# Nanobody design against a Legionellales antitoxin-like protein

The target is the antitoxin Xre/MbcA/ParS-like toxin-binding domain-containing protein from Legionellales.

Target sequence: MNISENIQPRKNLVLTKAFCNLAKFYSLTGKDIKHITGISEAGFTRLNQGVKFISPDTKEGEMALLLLRVYRSLNSLVGNNHEKAKRWLNSRNQYFKKTPLEEMATVAGLVSVVNYLDAMRGKL

Starting nanobody: EVQLQESGGGLVQAGGSLRLSCAASGRTDDLFVMGWFRQAPGKEREFVAEIFFSDGNTYYADSVKGRFTISRDNAKNTVYLQMNSLKPEDTAVYYCAAAYVYDPFEYYWGQGTQVTVSS

Computed backbone of the complex, before any changes:
Amino acid sequence: MNISENIQPRKNLVLTKAFCNLAKFYSLTGKDIKHITGISEAGFTRLNQGVKFISPDTKEGEMALLLLRVYRSLNSLVGNNHEKAKRWLNSRNQYFKKTPLEEMATVAGLVSVVNYLDAMRGKL
Amino acid sequence: EVQLQESGGGLVQAGGSLRLSCAASGRTDDLFVMGWFRQAPGKEREFVAEIFFSDGNTYYADSVKGRFTISRDNAKNTVYLQMNSLKPEDTAVYYCAAAYVYDPFEYYWGQGTQVTVSS
Repeated sequence: MNISENIQPRKNLVLTKAFCNLAKFYSLTGKDIKHITGISEAGFTRLNQGVKFISPDTKEGEMALLLLRVYRSLNSLVGNNHEKAKRWLNSRNQYFKKTPLEEMATVAGLVSVVNYLDAMRGKL
Repeated sequence: EVQLQESGGGLVQAGGSLRLSCAASGRTDDLFVMGWFRQAPGKEREFVAEIFFSDGNTYYADSVKGRFTISRDNAKNTVYLQMNSLKPEDTAVYYCAAAYVYDPFEYYWGQGTQVTVSS
């Protein structure tokens, strides 16, 4: 058996675990998750219980991957300090005219936060 | 990035046991999973076992269920693979693997440790 025959179920498992871990690190609520990804609060509970999985090939999976990119860039900028990252997400940002968490509630906004953070890393 | 160092491989008779260790060093913040893969000569690298850090849940390949146990020492950033009831089919190079939460499909690998099970 080669590794490719088991790729998709493992990708779903791994993405789901990473996503749930991110939500814990940033103290994201079921409502935050719903606004950012479209995953229902009940669905998020089932993800945490290990009885539901996100596929990277779905729209919810694409949103989860973008949120993981936000985590990567933000965590790097704040030196792996989750409390600082949470404060940034919840503080009004002059560029967005709202909190980054609020900005991420649309696809365009989520992409804007990704791009903003990537640009900030490039200016360091 | 993370560096992974395996140890504990060797030669053992069928039915015997070995315990593999993998120590993670370097950038270990944001690792969320560690595990073991193996590759026999002429074969593709295959999944053996993994442990997720947030919930401690473990997953195993069918070929090793009931015989192998993965565990983790959180304080030392170390995972272990206890291999019991070894068979000649378990002969392979065993690789430690780890991934960061933000790039969960990009595995980092150790250099591997040889396990040889003689009949």

Every structure here, like every gain, loss or unchanged result, is estimated by computation rather than measured.

## CDR2 and the CDR3 contacts at target Arg72

Round 1 makes two swaps in the starting nanobody, Phe52Tyr in CDR2 and Tyr102Asp in CDR3 (numbering is sequential along each chain). Phe52 rests on target Leu13, Val14 and Lys17, and Tyr102 lies against target Tyr71 and Arg72. The modelled interface deteriorates sharply. Tyr52 no longer reaches Val14, while Asp102 keeps both neighbours. Losing a broad aromatic face at 102 may be costly, but the two effects cannot be separated.

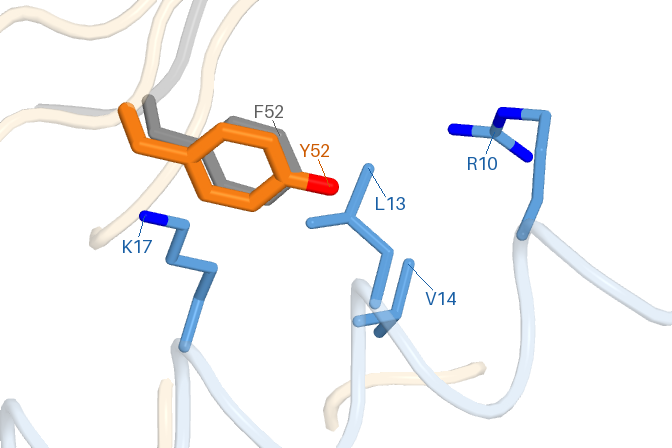
Phe52Tyr, with the old side chain gray, the new one orange, and target Arg10, Leu13, Val14 and Lys17 blue. In every panel, a dashed line is a polar contact in that particular model; the description keeps to bonds found in a majority of the models.

Round 2 pairs Phe52Tyr with Asp103Asn, replacing a residue that forms a salt bridge to target Arg72. This design is predicted to bind worse than the start. Tyr52 again leaves target Val14, and Asn103 finds no lasting partner. A neutral amide cannot balance arginine's charge, which plausibly contributes to the loss.

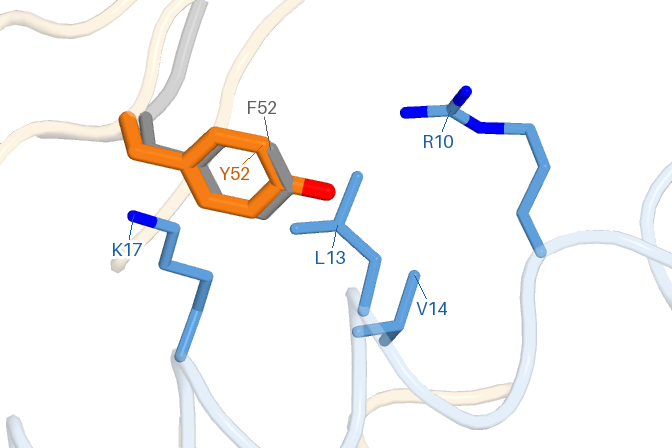
Phe52Tyr beside target Arg10, Leu13, Val14 and Lys17.

## Along the target helix from Lys11 to Ala18

Round 3 combines Phe52Leu with Phe105Val. The first ring covers target Leu13, Val14 and Lys17, and the second meets target Lys11, Val14, Leu15 and Pro56. The predicted loss is large. Leu52 retains only Lys17, and Val105 only Lys11 and Pro56. The nanobody shifts, and its Asp30 loses hydrogen bonds to target Tyr71 and Asn75. Shrinking both side chains probably leaves too little nonpolar surface against the helix.

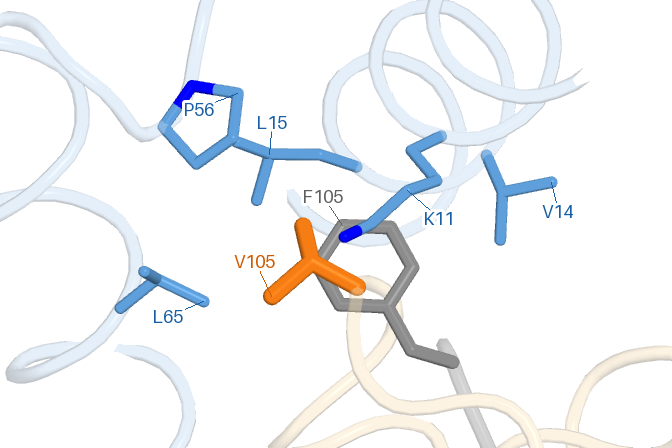
Phe105Val with target Lys11, Val14, Leu15, Pro56 and Leu65.

Round 4 tries Phe32Pro in CDR1, where the phenylalanine sits against target Val14, Lys17 and Ala18. The swap is predicted to destabilize the complex severely. The nanobody cannot be placed reliably, so there are no contacts to interpret. Proline has less reach and restricts the backbone, so it may both uncover the helix and distort the loop.

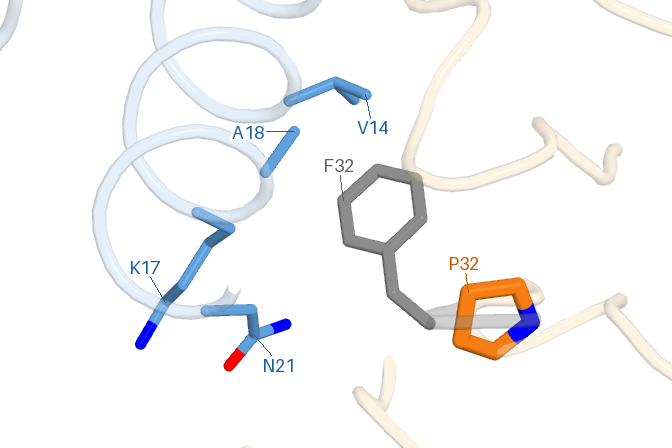
Phe32Pro near target Val14, Lys17, Ala18 and Asn21.

Round 5 brings Pro104Val and Phe105Glu. Pro104 touches target Ala18 and Leu68, next to the largely nonpolar patch under Phe105. The result is a predicted loss. Val104 contacts target Val14 and Leu15 instead, while Glu105 meets target Leu65 and makes a backbone hydrogen bond to Lys11. A carboxylate is probably a poor cover for this patch, and the loop may also miss proline's rigidity.

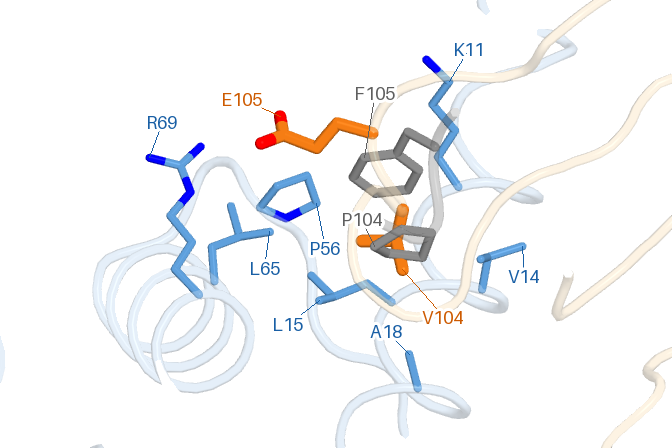
Pro104Val and Phe105Glu amid target Lys11, Val14, Leu15, Ala18, Pro56 and Leu65.

Round 6 applies Phe52Tyr and Phe105Leu to two rings that both touch target Val14. The modelled interface improves, and this design becomes the running best, with both swaps carried forward. Tyr52 contacts target Leu13 and Lys17, and Leu105 contacts target Lys11 and Pro56. Binder Tyr59 gains a hydrogen bond to Lys17 and binder Pro104 reaches target Leu15, although binder Tyr107 loses its hydrogen bond to target Arg10. Leucine may let CDR3 settle while keeping it hydrophobic, but neither swap can take sole credit.

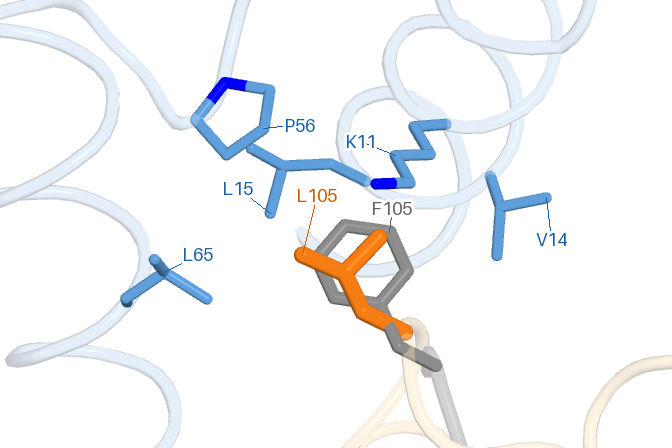
Phe105Leu with target Lys11, Val14, Leu15, Pro56 and Leu65.

## Around target Lys17, Ala18 and Tyr71

Round 7 introduces Tyr59Ser and Tyr102Met. Tyr59 lies on target Leu13 and Lys17, hydrogen bonding to the latter, and Tyr102 covers target Tyr71 and Arg72. The design is predicted to bind far worse than the running best. No dependable binding geometry emerges to explain why, though removing aromatic rings from two loops at once could loosen both.

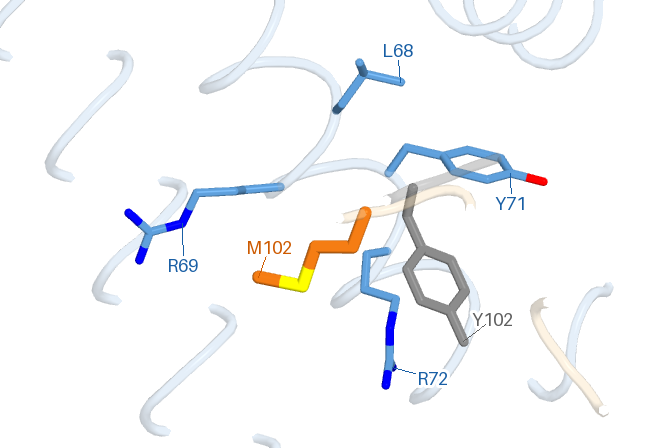
Tyr102Met beside target Leu68, Arg69, Tyr71 and Arg72.

Round 8 tests Tyr52Phe with Val101Ala. Tyr52 touches target Leu13 and Lys17, and Val101 spans target Ala18 and Tyr71. Together the swaps are predicted to destabilize the complex. Phe52 regains target Val14, but Ala101 only grazes target Ala18, Leu68 and Tyr71, and binder Ser54 loses a hydrogen bond to target Asn21. Alanine is probably too small to fill the space valine occupies.

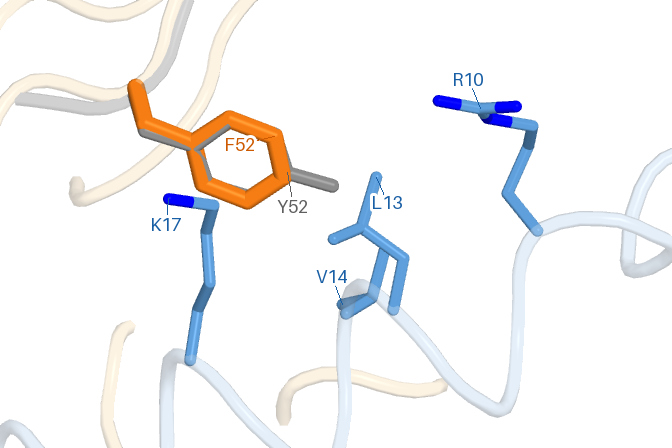
Tyr52Phe against target Arg10, Leu13, Val14 and Lys17.

In round 9 the swaps are Asp29Leu and Leu105Met. Asp29 hydrogen bonds to target loop residue Asn80, and Leu105 rests on target Lys11 and Pro56. The modelled interface deteriorates. Leu29 still touches Asn80 but loses the hydrogen bond, while Met105 keeps leucine's partners. The missing polar contact or methionine's greater flexibility could be responsible.

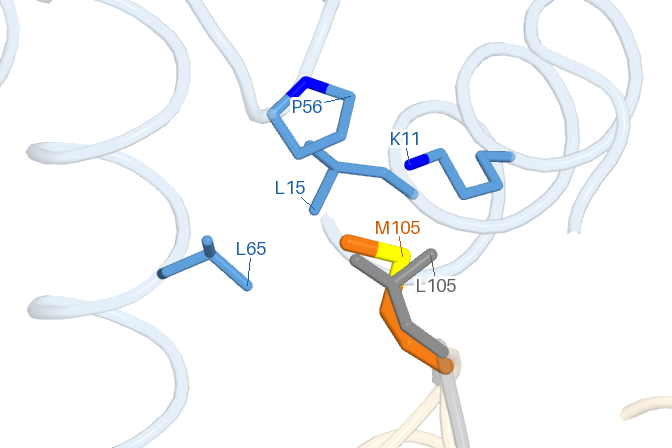
Leu105Met with target Lys11, Leu15, Pro56 and Leu65.

Round 10 makes the single swap Phe32Leu, at the ring lying on target Val14, Lys17 and Ala18. It is predicted to stabilize the complex, and Leu32 joins Tyr52 and Leu105 in the running best. Leucine keeps Lys17 and Ala18 but gives up Val14, so added contact at this position does not explain the gain. A smaller hydrophobic side chain may fit more easily, without proline's backbone constraint.

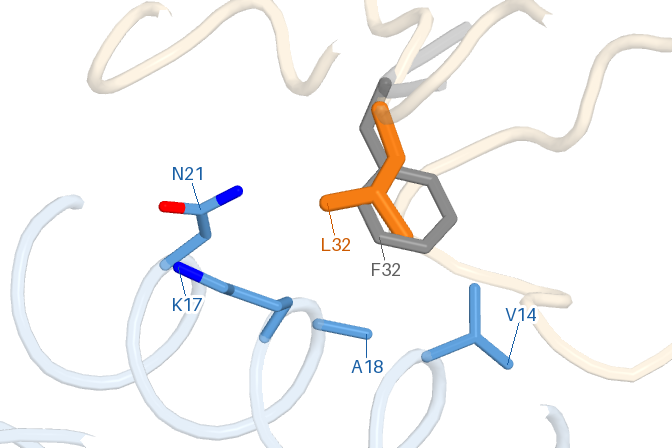
Phe32Leu near target Val14, Lys17, Ala18 and Asn21.

## The polar contacts at target Tyr71, Arg72 and Arg10

Round 11 combines Asp30Phe and Tyr102Lys. Asp30 touches and hydrogen bonds to target Tyr71, and Tyr102 lies against the same tyrosine and target Arg72. A large predicted loss follows. Phe30 leaves Tyr71 for target Phe25, Asn80 and His82, while Lys102 stays beside Tyr71 and Arg72. The likely costs are the lost hydrogen bond and a positive charge placed next to an arginine.

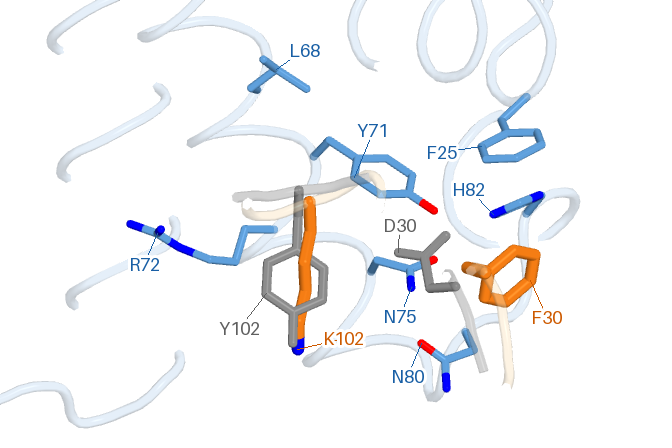
Asp30Phe and Tyr102Lys among target Phe25, Tyr71, Arg72, Asn75, Asn80 and His82.

Round 12 tries Glu106Gln, at a CDR3 residue with no persistent target contact. Predicted binding is essentially unchanged, and the swap is not kept. Gln106 does not engage the target either, which suggests that this charge matters little.

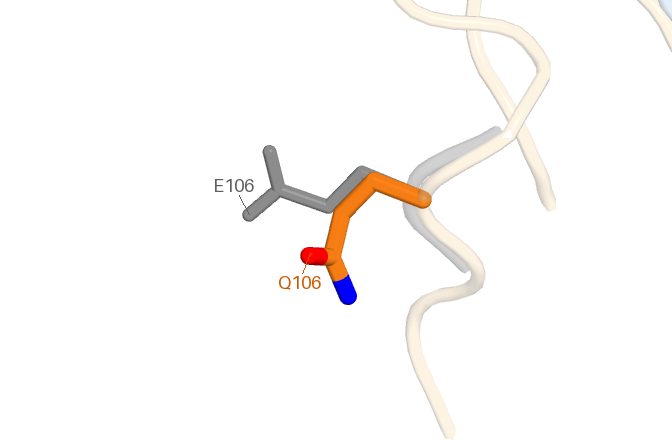
Glu106Gln, with no target residue near enough to draw.

Round 13 joins Tyr52Phe to Tyr107Glu. In the running best, Tyr52 now contacts target Leu13, Val14 and Lys17, while Tyr107 just brushes target Arg10 and Val14. The modelled interface holds about level, and neither swap is carried forward. Phe52 keeps the same partners, and Glu107 forms a salt bridge with Arg10. That bridge may only repay the cost of stripping water from the charges, or the swaps may offset each other.

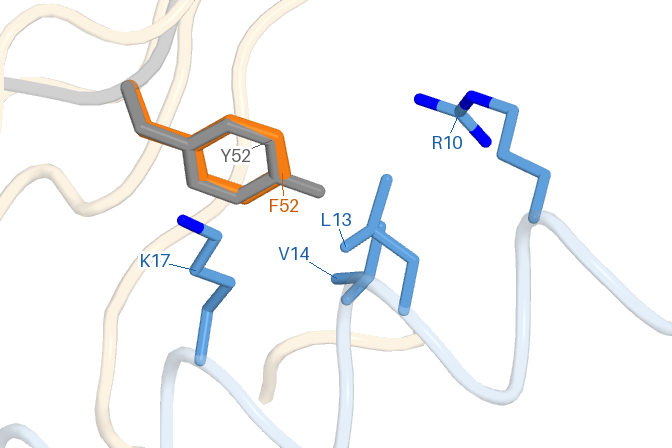
Tyr52Phe beside target Arg10, Leu13, Val14 and Lys17.

## CDR3 against the target helices and Pro56

Round 14 makes Tyr102Lys and Leu105Thr. Tyr102 covers target Tyr71 and Arg72, and Leu105 meets target Lys11 and Pro56. The pair is predicted to destabilize the complex strongly. Lys102 keeps its neighbours, but Thr105 only skims target Lys11 and Val14, and binder Asp30 comes away from Tyr71. Repulsion from Arg72 and a short, polar side chain at 105 may both contribute.

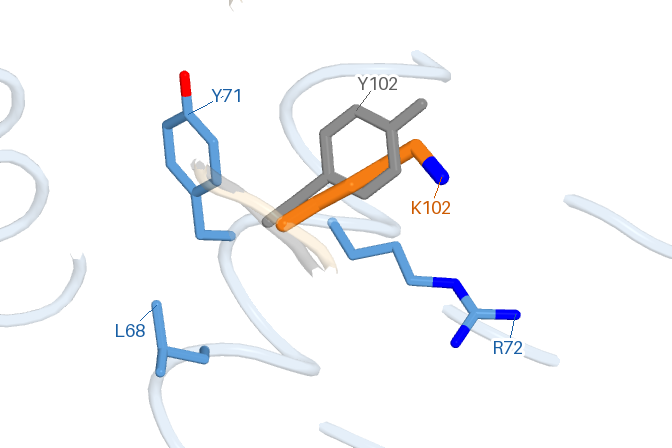
Tyr102Lys with target Leu68, Tyr71 and Arg72.

Round 15 pairs Leu105Arg with Tyr107Phe. The leucine sits on target Lys11 and Pro56, and the tyrosine lightly touches target Arg10 and Val14. This variant is predicted to bind much worse. Arg105 contacts target Leu65 in place of leucine's partners, and Phe107 merely grazes Val14. Arginine probably fits poorly on a nonpolar patch bordered by a lysine, although its effect is not isolated.

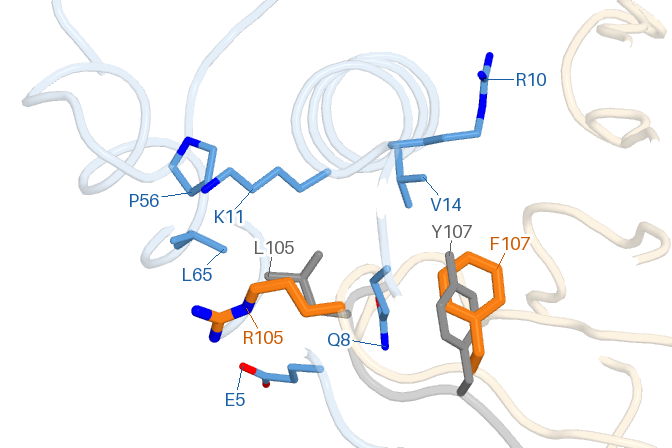
Leu105Arg and Tyr107Phe near target Arg10, Lys11, Val14, Pro56 and Leu65.

Round 16 introduces Val101Leu and Pro104Trp. In the running best, Val101 meets target Ala18, Asn21, Phe25 and Tyr71, and Pro104 meets target Val14, Leu15, Ala18 and Leu68. The modelled interface deteriorates greatly. Leu101 trades Asn21 for target Leu22, and Trp104 adds target Leu65. However, the nanobody moves, its Asp30 leaving Tyr71 and its Leu105 leaving target Lys11. The added bulk seems to displace it from an already snug site.

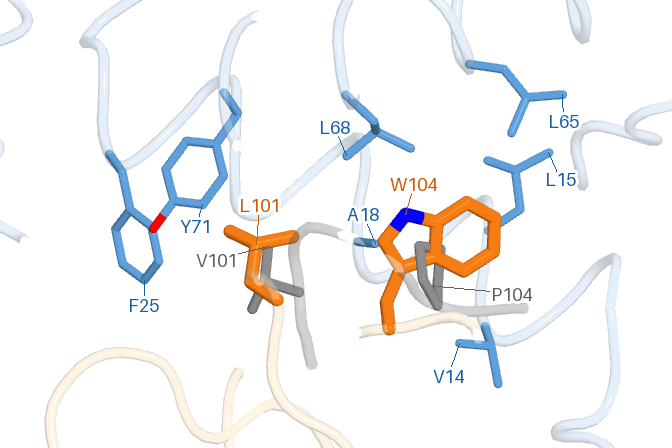
Val101Leu and Pro104Trp amid target Val14, Leu15, Ala18, Phe25, Leu65, Leu68 and Tyr71.

Round 17 tests Tyr52Phe with Pro104Leu. Tyr52 lies on target Leu13, Val14 and Lys17, and Pro104 on target Val14, Leu15, Ala18 and Leu68. The predicted loss is large. Both new residues keep those partners, so their own contacts do not explain it. Elsewhere, binder Asp30 parts from target Tyr71 and binder Leu32 from Lys17. Since Phe52 is tolerated alongside Glu107 in round 13, the loss of proline's compact, rigid ring is the likelier cause.

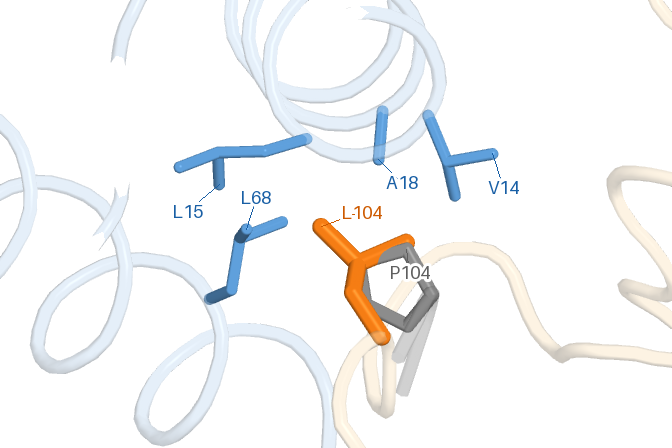
Pro104Leu against target Val14, Leu15, Ala18 and Leu68.

## The whole interface

The best design overall comes from round 10 and carries Phe32Leu, Phe52Tyr and Phe105Leu. It is predicted to bind far better than the start, and its interface is modelled with confidence.

Final nanobody: EVQLQESGGGLVQAGGSLRLSCAASGRTDDLLVMGWFRQAPGKEREFVAEIYFSDGNTYYADSVKGRFTISRDNAKNTVYLQMNSLKPEDTAVYYCAAAYVYDPLEYYWGQGTQVTVSS

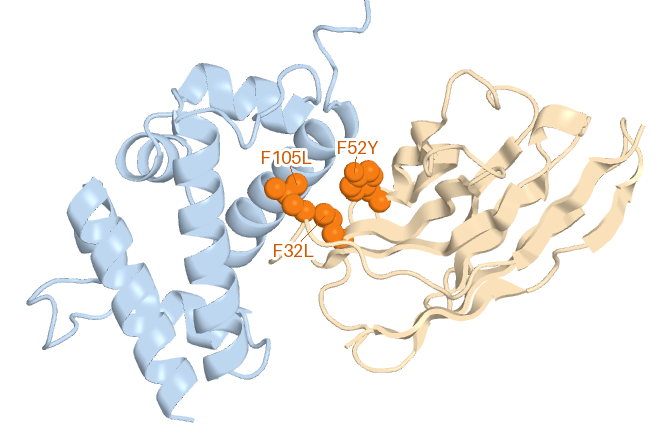
The final complex, with the target pale blue, the binder pale orange and side chains that differ from the start as orange spheres.

The predictions favor closely fitting nonpolar side chains on the target surface around Val14, Leu15, Ala18 and Leu68. In the binder, that means valine at 101, proline at 104 and leucines at 32 and 105. They also favor aromatic rings at binder positions 52 and 59, over target Leu13 and Lys17, and at 102, against target Tyr71 and Arg72. Only the gain from Leu32 is isolated, and the other preferences are inferred from paired swaps.

Around this core, the favored design keeps binder Asp30 hydrogen bonded to target Tyr71 and binder Asp103 paired with target Arg72. Binder Glu50 and Asp55 form salt bridges to target Arg10 and Lys17 respectively, though neither is varied. Glutamine at 106 appears tolerated, as does glutamate at 107 alongside Phe52.

The predictions disfavor proline at 32 and designs with larger residues at 104, charges at 102 or 105, or small side chains at 59, 101 or 105. New contacts bring no predicted gain here when they come with the loss of the binder's hold on target Tyr71.